# Edits to a nanobody against a Vibrionaceae DUF2513 protein

The target was a DUF2513 domain-containing protein from Vibrionaceae, possibly a single domain of it.

Target sequence: MRNDYDYMKKILGVFLEHPLPTINWGEFVELKDFDEHKFVHHMEILIDKGLVCSIWPDSSLNFSRRHDSYTYPGSPIRLTADGHDFASELDRSETLKVITGRFKEEGLSVVIDVAKKLARSRIEKELEQLV

Starting nanobody, numbered sequentially rather than by an antibody scheme: QVQLQESGGGLVQPGGSLRLSCAASGTLIRFYALGWYRQAPGKERELVASITSRGRTNYAESVEGRFTISRDNVKNTLYLQMNSLKPEDTAMYYCRDFDTNSWGQGTQVTVSS

Structure prediction before any mutation:
């Protein structure tokens, strides 16, 4: 299954809109037309890249696949600092447009670097206008 | 140990209504997201309706506007109000707790003239 960065923005949006810093797995059922395969695919990528983590210090976040359903990890989850930064930047329409237009074939590590560079360029431009 | 028990299924005519119940024990559902799945013969189970711990609801496109999911945290029970039933709604309906990975045994709904 290929990465869908519009969908990834929606997953990260659930974290950003949630009133608590930690979230239970069930909260993601609010995603429109919730598809467990698509959800697990994108969430595993976010976990592998250290953007999402367990709130339990010694817990791994592994999904089990059974016939026609998934078993979710027992631990609630949160965004890491890097995850929060990426989620905030990806929420910007300009960033998402660049990623989906020019970088959607790249690995997530490259996409994260692009987002960071876009954020830095924006801040530097804003600071230049203050001088 | 978490247990979920569905009830309220049955035979109903097209255009009719049913209300499914899912009684929970061994946990308090107020903390968790819950859903109704259905499985027709020869098909995979599909999510029909879901409700988050904070009360946000979502519906499959095929049932939106006809089905209403709700919960009663005092009675520890999840509901599915099914209106304007169609033959294609015929399936075994399952209650799920997403956060405890728990499933009910199912209740049969048959929509037939």
């Amino acid at each position: 299954m290929r990465n869908d960065y519009d969908y990834m923005k929606k997953i990260l949006g659930v974290f950003l809109e949630h009133p608590l810093p930690t979230i239970n797995w069930g909260e993601f059922v609010e995603l429109k037309d919730f598809d467990e395969h698509k959800f697990v695919h994108h969430m595993e990528i976010l976990i592998d890249k250290g953007l999402v983590c367990s709130i339990w210090p010694d817990s791994s976040l592994n999904f089990s696949r059974r016939h026609d359903s998934y078993t979710y990890p027992g631990s609630p989850i949160r965004l890491t600092a890097d995850g929060h930064d990426f989620a905030s930047e990806l929420d910007r329409s300009e960033t998402l447009k660049v990623i989906t237009g020019r970088f959607k074939e790249e690995g997530l590590s490259v996409v994260i670097d692009v987002a960071k560079k876009l954020a830095r360029s924006r801040i530097e431009k804003e600071l230049e206008q203050l001088v | 140990q978490v247990q979920l028990q569905e009830s309220g299924g049955g035979l109903v005519q097209p255009g009719g209504s049913l209300r499914l119940s899912c009684a929970a024990s061994g946990t308090l559902i107020r903390f968790y997201a819950l859903g109704w799945y259905r499985q027709a013969p020869g098909k995979e189970r599909e999510l029909v309706a879901s409700i988050t711990s904070r009360g946000r609801t979502n519906y499959a496109e095929s049932v939106e506007g006809r089905f209403t999911i709700s919960r009663d945290n005092v009675k520890n029970t999840l509901y599915l109000q099914m209106n304007s039933l169609k033959p294609e709604d015929t399936a075994m309906y399952y209650c799920r707790d997403f956060d405890t990975n728990s499933w009910g045994q199912g209740t049969q709904v048959t929509v037939s003239s």

Nothing was measured in the lab: every structure was predicted, and each effect was judged by how a model rated the interface.

## S50G

In the binder's CDR2, S50 rested against target V29 and hydrogen-bonded to its backbone. Changing it to glycine improved predicted binding, and the mutant became the working design. G50 only grazed V29, but the binder's framework gained contacts: L47 with target V29, Y37 with E36, and a salt bridge from E44 to R65. Removing the side chain probably let the framework settle closer.

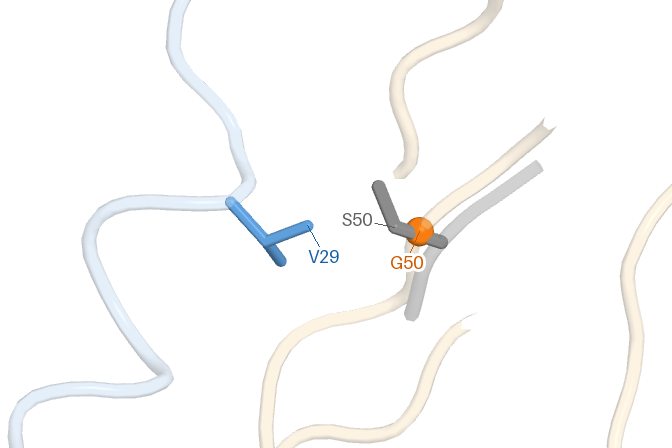
S50G beside target V29, with the old side chain in gray, the new in orange and target residues in blue. Dashes in these pictures mark polar contacts in a single prediction; a bond that most other predictions lack is treated as absent in the text.

## F31L and R56K

Binder F31 in CDR1 brushed target N24, while R56 in CDR2 formed salt bridges with target E17 and E30. The double mutant scored above the working design, and both edits were kept. L31 had no lasting contact, and K56 retained the packing and salt bridge at E30 only. Lysine still suited this acidic patch, but the contacts did not reveal which edit brought the gain.

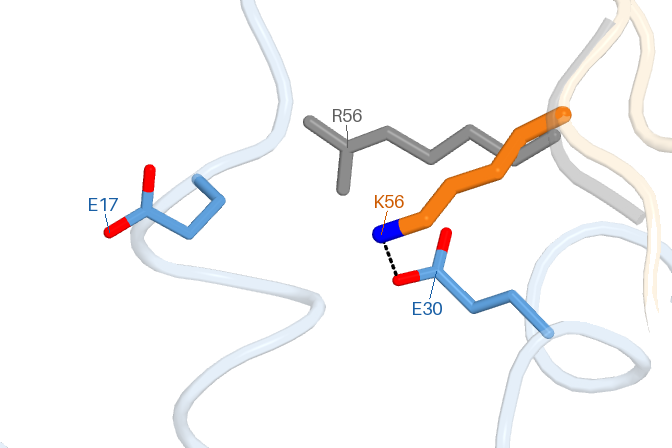
R56K with target E17 and E30.

## T52Y

Binder T52 in CDR2 lay against target E27. With tyrosine there, predicted binding was sharply reduced and the edit was dropped. The model could not place the mutant reliably, so its contacts were unknown. The ring may have been too bulky for the space.

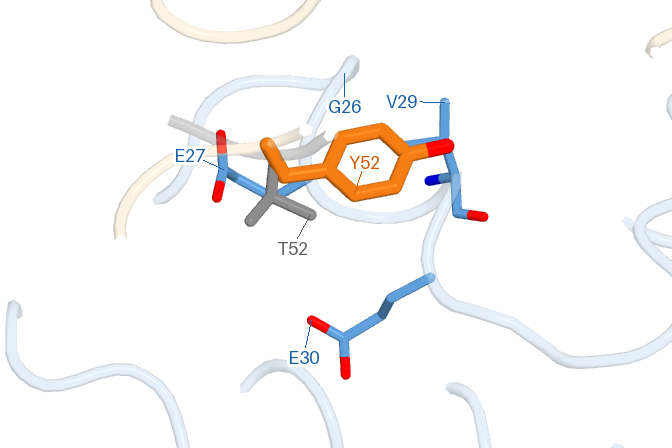
T52Y laid onto the working design's pose, with target G26, E27, V29 and E30.

## A33S

Binder A33 in CDR1 sat against target G26. Serine left predicted binding essentially unchanged and was not kept. S33 preserved the contact and added a hydrogen bond to the G26 backbone, which perhaps only repaid the cost of taking the hydroxyl out of water.

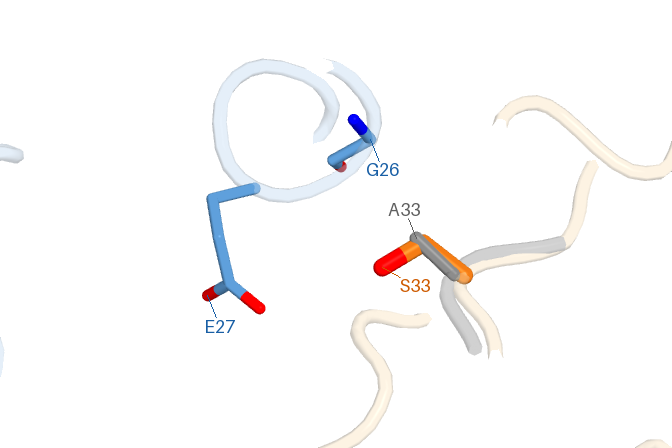
A33S with target G26 and E27.

## T52N

Asparagine replaced binder T52, the neighbor of target E27. The mutant scored about level with the working design, which kept its threonine. N52 hydrogen-bonded to target E27, its backbone and E30. A modest polar side chain seemed to fit, though bonds to glutamates that water already solvates may add little.

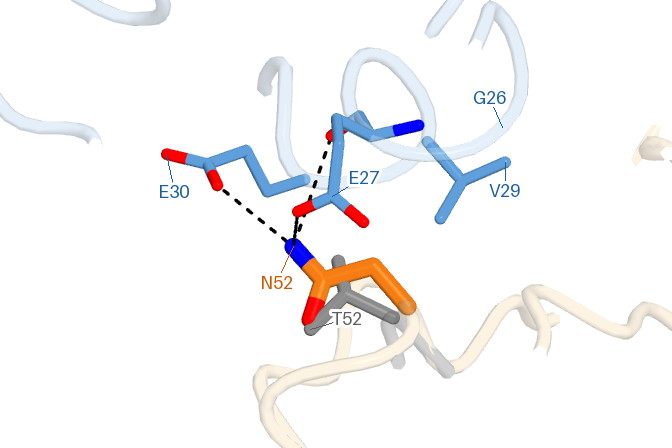
T52N with target G26, E27, V29 and E30.

## G50S

This edit returned serine to binder position 50, where glycine made only glancing contact with target V29. The mutant scored far below the working design. S50 regained its hydrogen bond to the V29 backbone, but binder Y37 lost its packing against target E36, and binder E44 and R45 lost hydrogen bonds to target H37 and H67. The local bond apparently came at the expense of the wider framework fit.

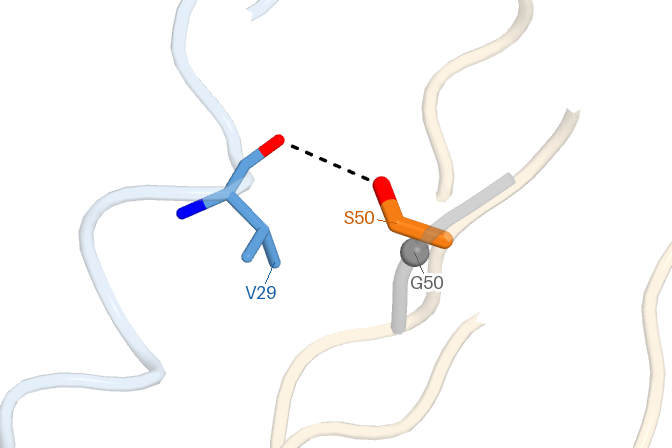
G50S with target V29.

## K56F

Binder K56 lay along target E30 and paired with its charge. Phenylalanine greatly reduced predicted binding, so lysine stayed. No dependable model of the complex emerged. Unlike arginine or lysine, phenylalanine offers a glutamate no positive charge, which was a plausible cause.

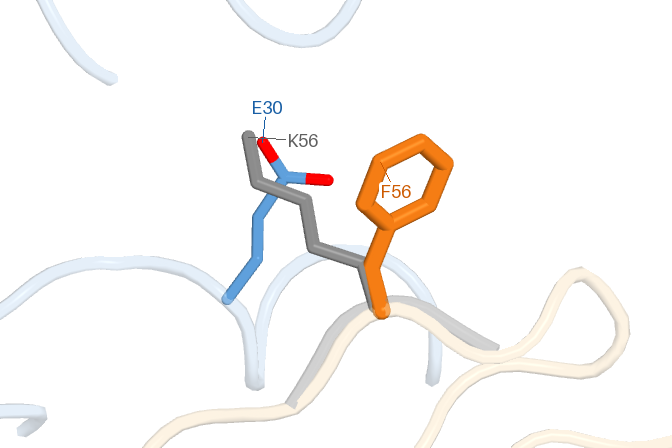
K56F superimposed on the working design's pose, with target E30.

## F98M

In CDR3, binder F98 covered target G26 and V29. Methionine made no appreciable difference to predicted binding and was not adopted. M98 touched target W25, G26 and Y72 but no longer V29, and binder Y37 lost hold of target E36. The gains and losses may have cancelled.

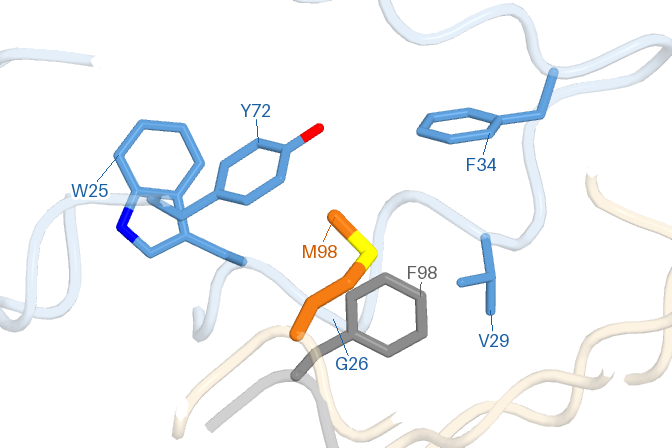
F98M with target W25, G26, V29, F34 and Y72.

## G50S and T52S

Serines replaced both binder G50, which skimmed target V29, and T52, which leaned on target E27. Predicted binding fell steeply, and neither edit was kept. S50 pressed against V29, while S52 shifted to a hydrogen bond with target E30. G50S alone had already caused a large drop, so it probably sufficed here, leaving the effect of T52S unknown.

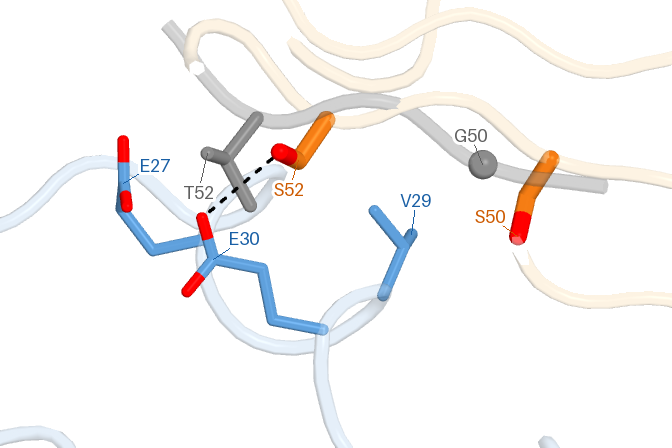
G50S and T52S with target E27, V29 and E30.

## G50V

Valine took the place of binder G50, which scarcely reached target V29. This mutant scored far below the working design. V50 made a hydrophobic contact with V29, but binder Y37 lost packing with target E36, and binder E44 lost its links to target H37 and R65. Since a nonpolar group had hurt just as serine did, the likely problem was the space it occupied.

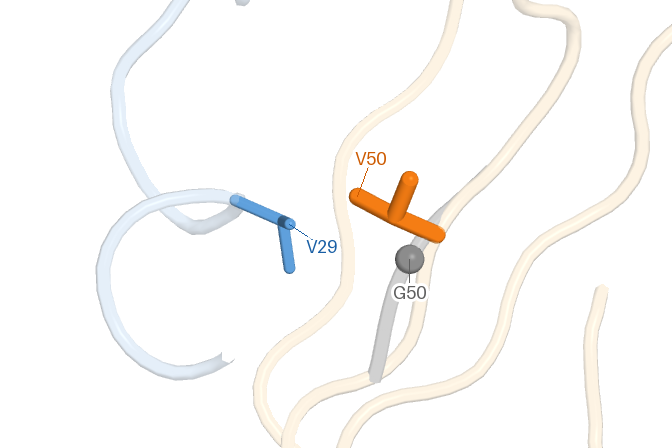
G50V with target V29.

## F98I

Binder F98, in contact with target G26 and V29, was changed to isoleucine. Predicted binding improved, and the edit joined the working design. I98 held both contacts and added target Y72, while binder D99 gained a hydrogen bond to the G26 backbone. The branched side chain probably fitted this nonpolar patch well enough to outweigh the loss of binder Y37's contacts with target E36.

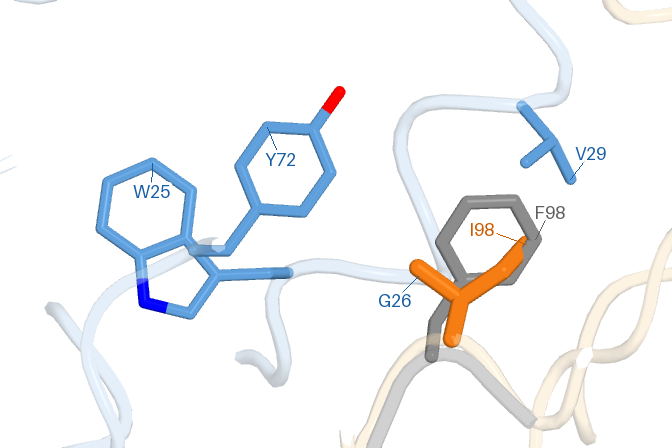
F98I with target W25, G26, V29 and Y72.

## T52K and R96Y

Binder T52 touched target E27. R96, in CDR3, formed a salt bridge with target E36, hydrogen-bonded to the Y70 backbone and lay against Y72. Together the edits strongly reduced predicted binding and were discarded. The mutant's placement was too uncertain to assign contacts. Losing the arginine's salt bridge or crowding position 52 could each have contributed, but neither edit was tested alone.

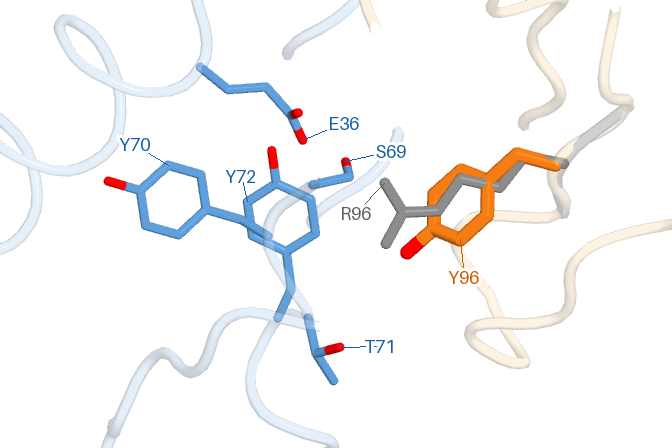
R96Y laid onto the working design's pose, with target E36, S69, Y70, T71 and Y72.

## N101F

Binder N101 in CDR3 rested on target T71 and hydrogen-bonded to the backbone of Y72. The phenylalanine mutant scored far below the working design. F101 lay against Y72 without that bond, and binder E44 and R45 lost contacts with target R65 and H67. This stretch of backbone seemed to need a polar partner, which a phenyl ring cannot supply.

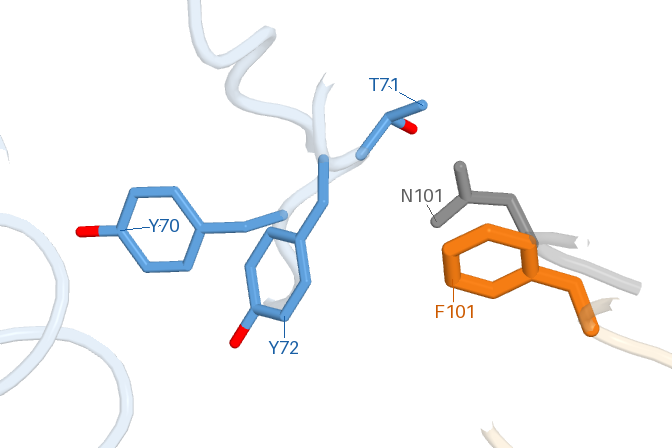
N101F with target Y70, T71 and Y72.

## G50L

Leucine was tried in place of binder G50, at the edge of target V29. Predicted binding was reduced, and glycine stayed. L50 reached target V29 and F34, but binder Q39 lost its hydrogen bond to target D68, and binder E44 its bonds to target H37 and R65. A side chain again appeared to displace the framework. The extra packing may have made the drop milder than with serine or valine, though the working design had also changed.

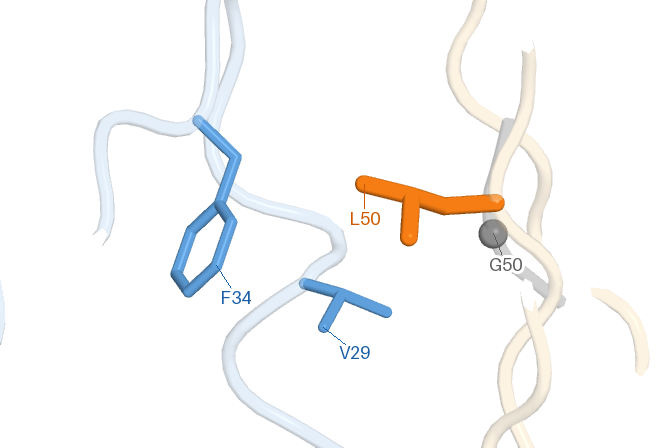
G50L with target V29 and F34.

## L28D

Binder L28 in CDR1 had no persistent contact with the target. Predicted binding was about the same with aspartate, and the edit was not carried forward. D28 also stayed clear of the target, which probably explained the tolerance. Elsewhere, binder E64 lost a salt bridge with target K32 at no evident cost.

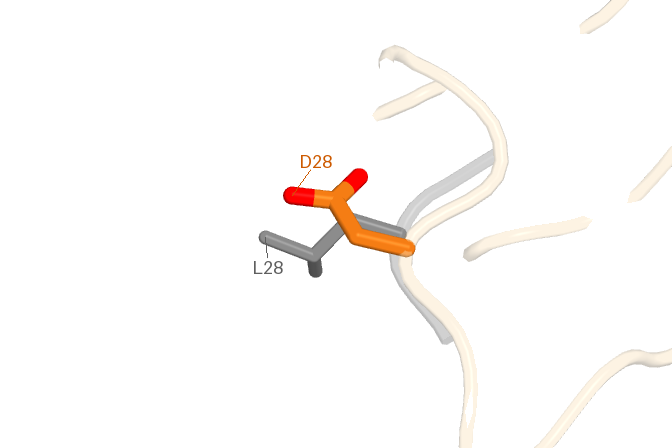
L28D, with no target residue near enough to draw.

## I98V

Binder I98 spanned target G26, V29 and Y72. Shortened to valine, it scored below the working design, so isoleucine remained. V98 touched target W25, G26 and Y72 but missed V29, and binder R45 lost contact with target H67. Valine was probably too short to bridge the whole patch.

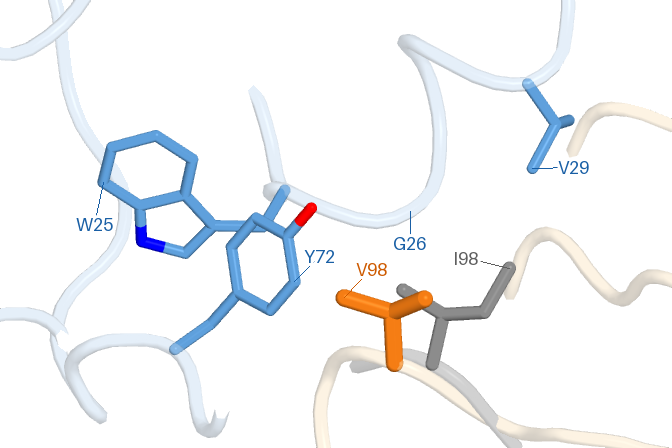
I98V with target W25, G26, V29 and Y72.

## A33S and T100I

Binder A33 adjoined target G26, whereas T100 in CDR3 had no stable partner. The pair left predicted binding effectively unchanged and was not kept. S33 still lay against G26, and I100 found no lasting contact. As A33S alone had been neutral, T100I probably did little too.

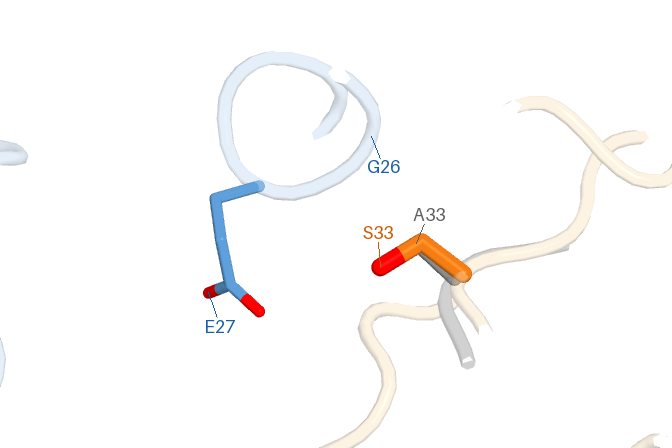
A33S with target G26 and E27.

## The resulting design and what the predictions favored

The best design carried F31L, S50G, R56K and F98I. It scored far above the starting nanobody, and its interface was predicted with confidence.

Final sequence: QVQLQESGGGLVQPGGSLRLSCAASGTLIRLYALGWYRQAPGKERELVAGITSRGKTNYAESVEGRFTISRDNVKNTLYLQMNSLKPEDTAMYYCRDIDTNSWGQGTQVTVSS

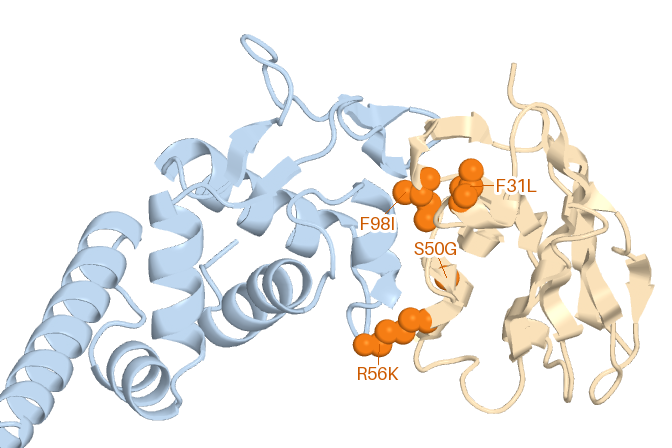
The whole final complex, with the target in pale blue, the binder in pale orange and side chains that differ from the start as orange spheres.

The predictions favored glycine at binder position 50, opposite target V29. Leaving that space open appeared to let framework residues, notably E44 and R45, engage target H37, R65, H67 and D68. At binder position 98 they favored isoleucine, which reached target G26, V29 and Y72 at once.

The polar part of the modelled interface called for a positive charge at binder position 56 facing target E30, a compact residue such as threonine or asparagine at 52 beside target E27, and a backbone hydrogen-bond partner such as asparagine at 101. Binder R96, paired with target E36, also looked worth keeping, although it was never changed alone. The edits tried at binder positions 28, 33 and 100 made little difference.

The predictions argued against adding a side chain at 50, shortening 98 to valine, or placing aromatic rings at 52, 56 or 101. Extra local hydrogen bonds did not by themselves improve predicted binding, and the fit of the whole binding face seemed to matter more.